The target is a DUF3253 domain-containing protein from an Anaerolineales bacterium, possibly just one domain of it.

Target sequence: MNEKPSRLHKQQKVKKKKKRLDEPVVIERIMALCHAVGPTKSITPQQVAAALDEEDWHSYLRPVRVAAAKLARDGRIEILRKGKPVDPDDFKGVIRLRLSSRDEEE

Starting minibinder sequence: GDDDDDEEFELFALYIGYKLLEEIKKKGLSIAEYPEEFKEAFKFLKSQGAFSKKQLKILKEIFDDIIDDLKEEAESD

All structures and binding changes described here are a computational model's predictions, not experimental observations.

The first variant was L14V/K19L/D69P, and its predicted effect was strongly negative. In the binder's third helix, D69 had packed against target V94 and R96 and formed a salt bridge with the arginine. Proline kept neither contact and, lacking a backbone NH, probably disturbed the helix too. In the first helix, the shorter V14 only grazed target V94, while L19 still lay against target W57. The starting design remained the incumbent.

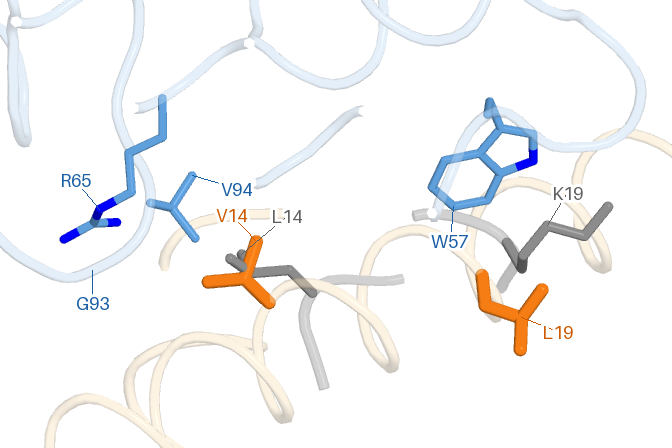
L14V and K19L near target W57, G93 and V94, with old side chains in gray, new ones in orange and target residues in blue. In every panel, a dashed line is a polar contact in that particular model; only those that persist from model to model count as bonds in the text.

With D65P/D69Q, predicted affinity fell sharply, and the model could not place the binder with confidence. The two aspartates had paired with target R81 and R96, respectively. Removing both charges while putting a proline into a helix is a plausible cause, though there were no reliable new contacts to inspect.

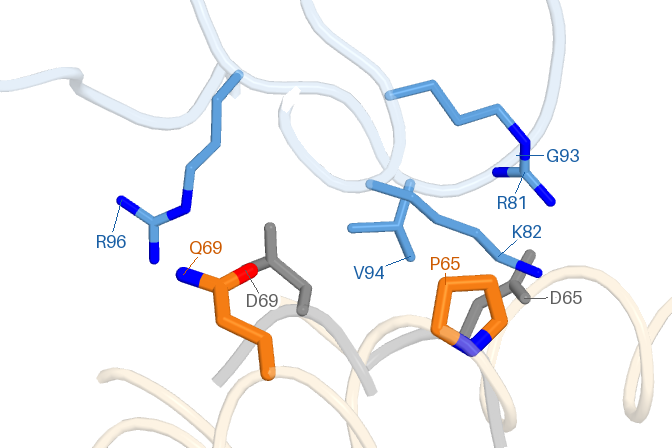
D65P and D69Q laid onto the earlier pose, beside target R81, V94 and R96.

E8D/D65E/I66F/E73Q made the modelled interaction stronger. The longer E65 kept the salt bridge to target R81 and added a hydrogen bond to the backbone of target V94, and F66 packed against that valine where isoleucine had hardly reached it. D8 still paired with target R62. Q73 stayed against target R96 but gave up the salt bridge there and a hydrogen bond to target S42. The better fit around the valine may have outweighed those losses, and all four replacements were carried forward.

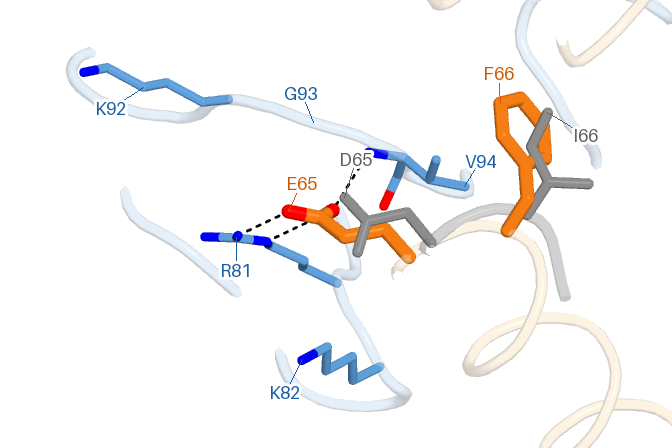
D65E and I66F with target R81, K82 and V94.

Next came D8S/E65V/D68S/D69E, for which predicted affinity dropped steeply and no dependable pose emerged. The binder's four original acids had formed salt bridges with target R62, R81, K82 and R96, in that order. Three were now neutral and the fourth was longer, so the binder had probably lost too much of its charge match with this basic surface.

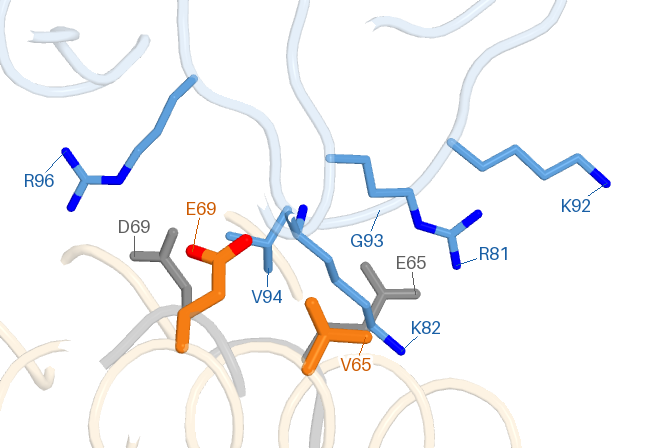
E65V and D69E superimposed on the earlier pose, near target R81, V94 and R96.

For D5E/E10M/E72L the predicted effect was positive. M10 traded glutamate's hydrogen bond to the backbone of target G93 for packing against target K92, and L72 lay against target K82, as E72 had. Lysine has a long hydrocarbon stem beneath its charge, which may explain why nonpolar neighbours suited both spots. Binder position 5 had no steady contact before or after. This variant became the incumbent.

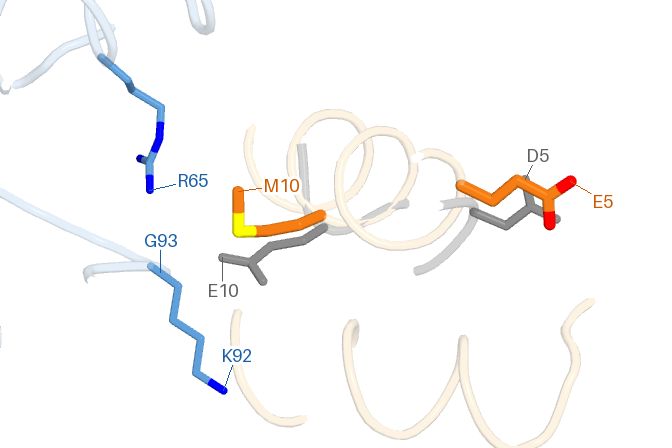
E10M and D5E, shown with target R65, K92 and G93.

Y15S/Y18L/Q73E left the modelled interaction much weaker. The binder's Y15 had rested on target W57 and H58, and its Y18 on target Q46, W57 and L61. Serine made only glancing contact, and leucine no longer reached target L61. E73 regained the salt bridge to target R96, but that apparently could not make up for stripping two rings from this aromatic, hydrophobic patch.

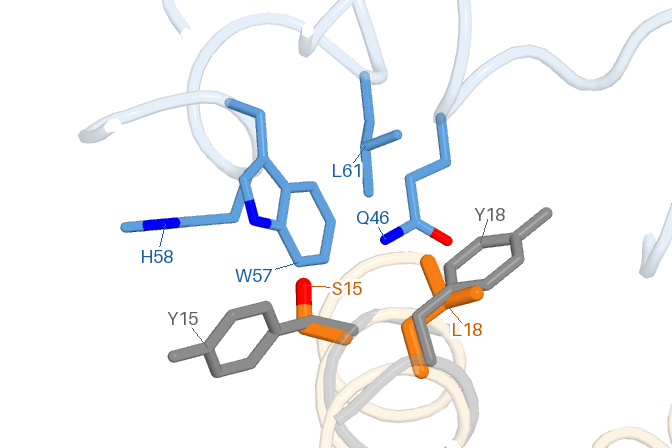
Y18L and Y15S against target Q46, W57, H58 and L61, with the old binder laid onto the new pose.

E7D/E22K/E65K had a large negative predicted effect, and the binder's placement became uncertain. In the incumbent, E7 paired with target R62, E22 hydrogen-bonded to target Q46, and E65 paired with target R81 while packing on K82 and V94. A lysine at binder position 65 would face two positive side chains, making repulsion a likely contributor, although the other replacements also altered polar contacts.

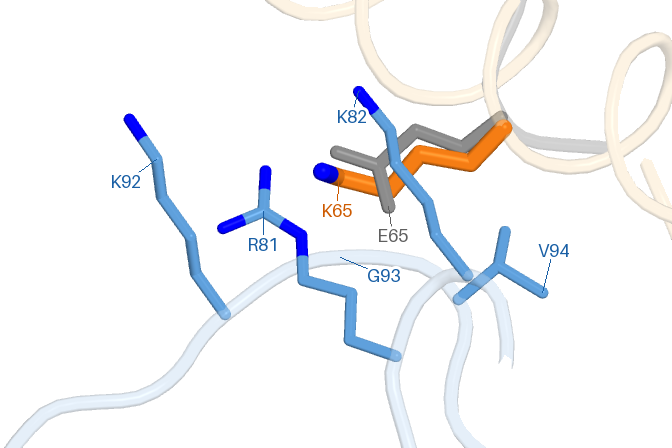
E65K placed on the earlier pose, next to target R81, K82 and V94.

Predicted affinity also fell heavily with L14Y/E22K/E65S/F66M. Y14 added packing against target L61, but the other three replacements each lost something. K22 had no steady partner in place of the hydrogen bond to target Q46, and M66 only brushed target V94. S65 still touched that valine but lost both the backbone hydrogen bond and the salt bridge to target R81, presumably because serine is short and uncharged.

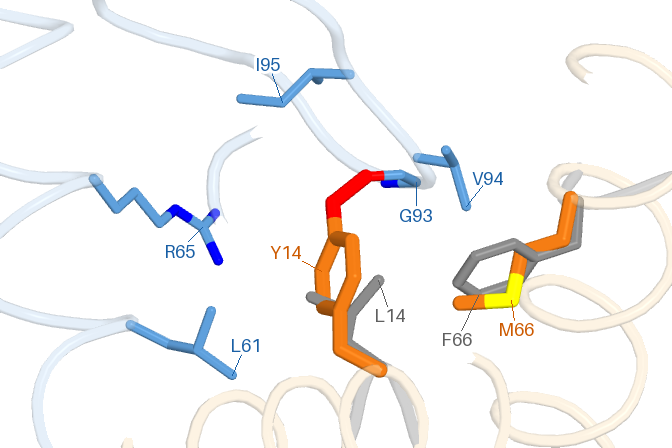
L14Y and F66M among target L61, G93 and V94.

E7M/Y15Q/E22N/Q73E left predicted affinity about where it was, so the incumbent stayed. M7 lost the salt bridge to target R62, and N22 scarcely touched target Q46. Against that, E73 formed a salt bridge with target R96, and Q15, though no longer on target W57, packed against H58 and L61 and hydrogen-bonded to the H58 backbone. Gains and losses may have cancelled. Evidently the model could do without E7, E22 and the ring at binder position 15 in this combination.

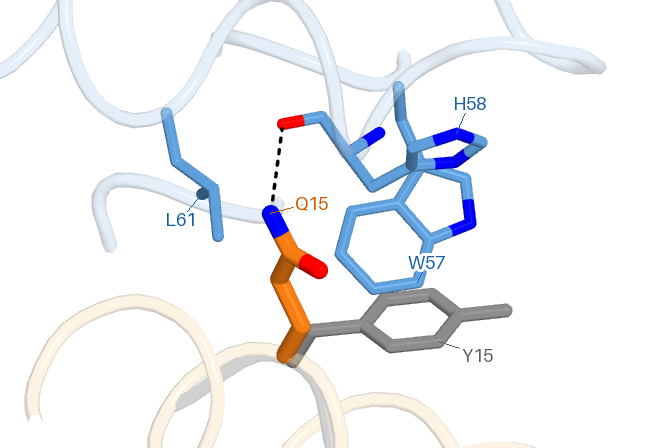
Y15Q beside target W57, H58 and L61.

Under G1S/D68E, the modelled interaction got stronger, and both replacements were kept. Binder D68 had been only just in touch with target K82, whereas glutamate, one methylene longer, packed against it. Position 1, at the binder's tip, made no steady contact in either form. The extra reach is therefore the more natural explanation, though it was not tested alone.

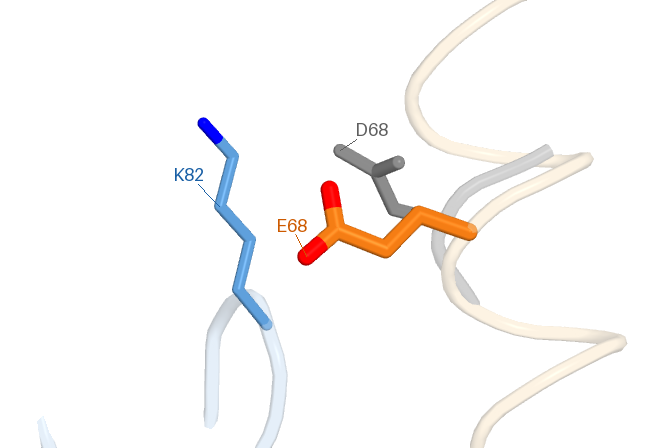
D68E alongside target K82.

The predicted effect of E7K/D69S was strongly negative. K7 lost the packing and salt bridge with target R62 and brought a like charge into its neighbourhood. S69 lost the salt bridge to target R96 and retained only marginal contact with it and with V94. Since an earlier variant had tolerated losing E7, the reversed charge or the loss of D69 seems more important than the missing E7 bridge itself.

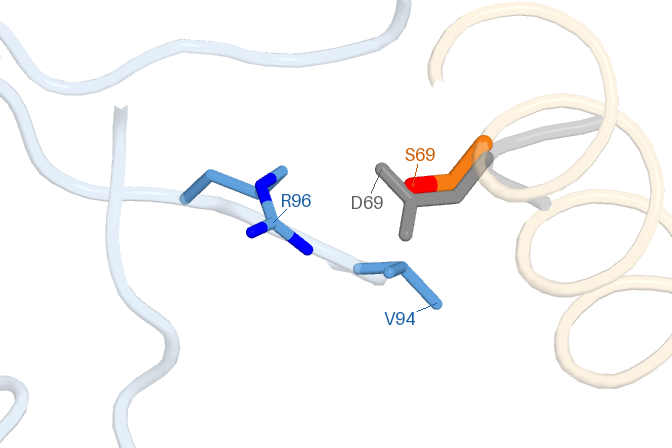
D69S with target V94 and R96.

L11F/F66W/E68D weakened the modelled interaction considerably. F11 touched target L61 and R65 as well as the R62 that leucine had packed on, W66 stayed against target V94, and D68 formed a salt bridge with target K82. The one notable loss was binder E65's packing on that lysine, so the contacts do not readily explain the result. The larger rings may simply have fitted less comfortably.

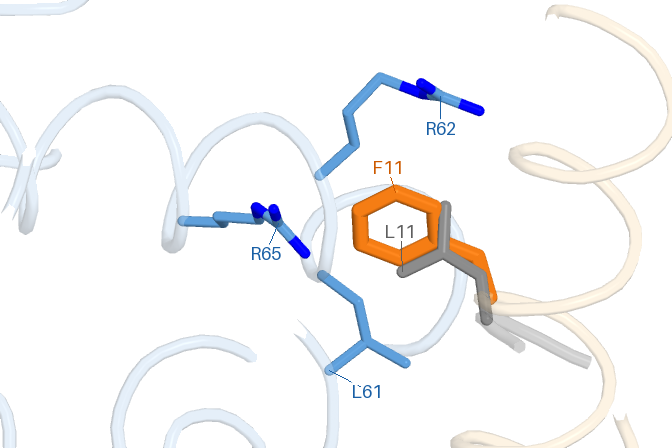
L11F among target L61, R62 and R65.

With Y18S/E65D, predicted affinity fell. Binder Y18 had spanned target T44, Q46, W57 and L61, while serine only hydrogen-bonded to Q46 and touched W57. The binder's nearby K19 and E22 also lost contacts with that patch. D65 preserved the salt bridge to target R81 and the hydrogen bond to the V94 backbone, but no longer packed on K82. Both shorter side chains thus kept polar interactions while covering less surface, which probably accounted for the decline.

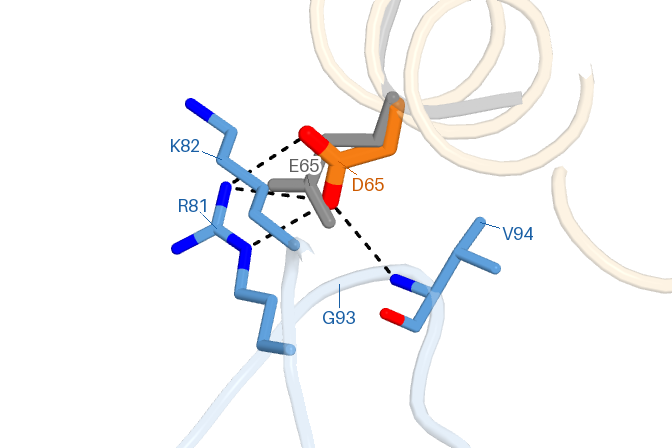
E65D near target R81, K82 and V94, with the old binder overlaid on the new pose.

F12Y/Y18S/E22G/E65D likewise had a negative predicted effect. S18 now engaged only target Q46, G22 lost glutamate's contacts with that same residue, and D65 again fell short of target K82. Y12 gained a faint touch on target H58, apparently too little to replace the lost packing.

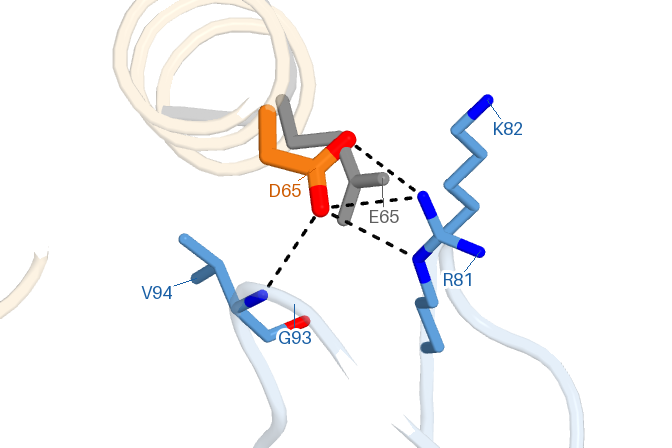
E65D, shown with target R81, K82 and V94.

The modelled interaction got weaker with Y15E/E65D/D69S. E15 kept contact with target H58 but left W57, and D65 lost its packing on target K82. Target R96 lost both its salt bridge to binder position 69 and its contact with binder Q73. A new salt bridge between binder E68 and target K82 seemingly did not compensate for leaving that arginine without its partners.

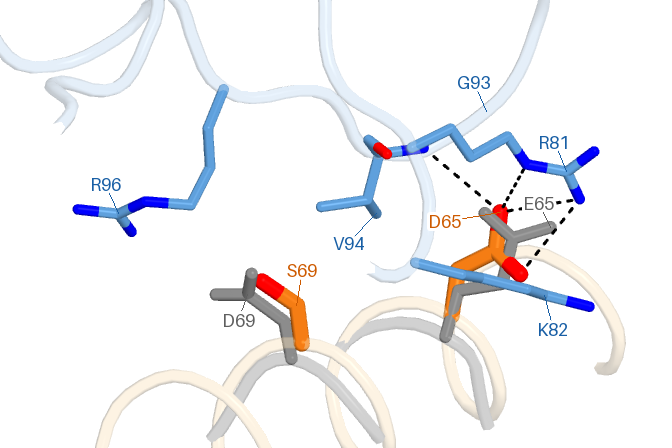
E65D and D69S facing target R81, K82, V94 and R96.

Y18S/E22G/E65D/L72E lowered predicted affinity a great deal, and the binder shifted on the target. As before, S18 covered less than tyrosine, G22 lost target Q46, and D65 lost target K82. E72 packed on target K82 and G83 without forming a salt bridge. The drop exceeded that of the similar variant carrying F12Y, which suggests that leucine was useful at binder position 72, although the shifted pose makes this uncertain.

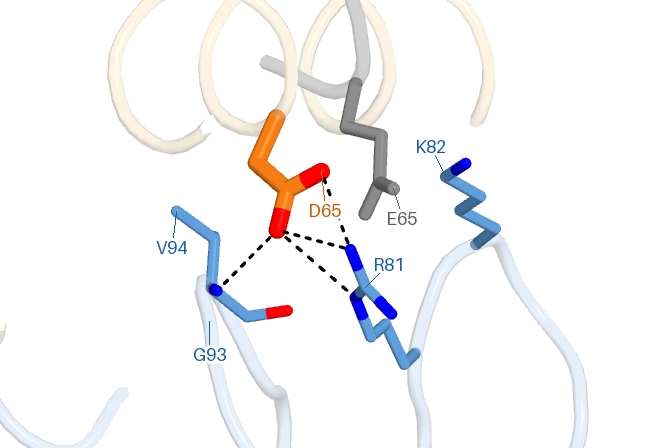
E65D in relation to target R81, K82 and V94.

For E7G/Y18R, the predicted effect was large and negative. G7 gave up all steady contact with target R62, and glycine also tends to loosen a helix. R18 packed against target Q46 and W57 but missed T44 and L61. Arginine is long, but it probably made a poor substitute for a broad ring on this patch, and it added positive charge opposite a basic target.

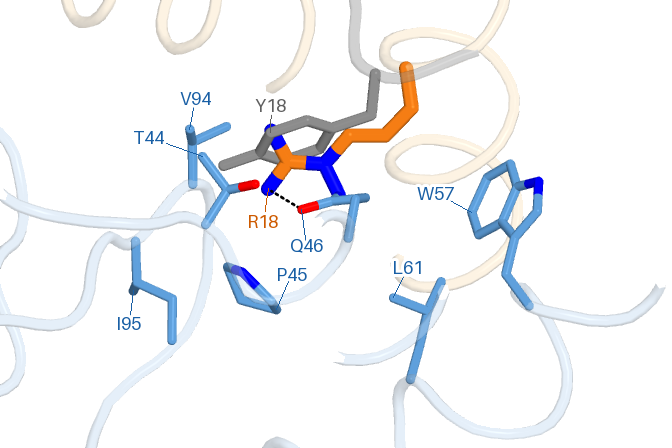
Y18R with target T44, Q46, W57 and L61.

The best design overall was the incumbent established by G1S/D68E, which also carried E8D/D65E/I66F/E73Q and D5E/E10M/E72L. Its predicted affinity was far higher than that of the starting design, and its interface was modelled with confidence.

Final sequence: SDDDEDEDFMLFALYIGYKLLEEIKKKGLSIAEYPEEFKEAFKFLKSQGAFSKKQLKILKEIFDEFIEDLKLQAESD

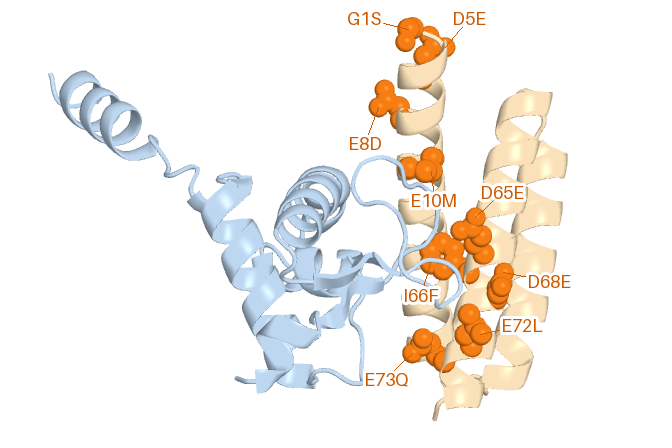
The whole final complex, with the target in pale blue, the binder in pale orange and the side chains that differ from the start as orange spheres.

Taken together, the predictions favored a binder that meets this target's arginines with acids and covers the surface between them with well-sized side chains. Every variant combined replacements, so these preferences are inferences. On the binder's third helix, they favored glutamate at 65, reaching target R81, K82 and the V94 backbone, and aspartate at 69 against target R96. Phenylalanine at 66 covered target V94, while glutamate at 68 and leucine at 72 lay along target K82.

On the binder's first helix, they favored tyrosine at 18 across target T44, Q46, W57 and L61, leucines at 11 and 14 against target R62 and V94, methionine at 10 on target K92, and acids at 7 and 8 near target R62. Position 15 needed a side chain that packs well around target H58, with tyrosine or glutamine both plausible. Binder positions 7, 22 and 73 showed some latitude.

The changes to avoid, according to the predictions, were prolines in the third helix, positive charges at binder positions 7, 18, 22 and 65, smaller side chains at 18 and 65, and loss of the aspartate at 69. Larger rings at 11 and 66 also fared poorly together, despite making more contacts.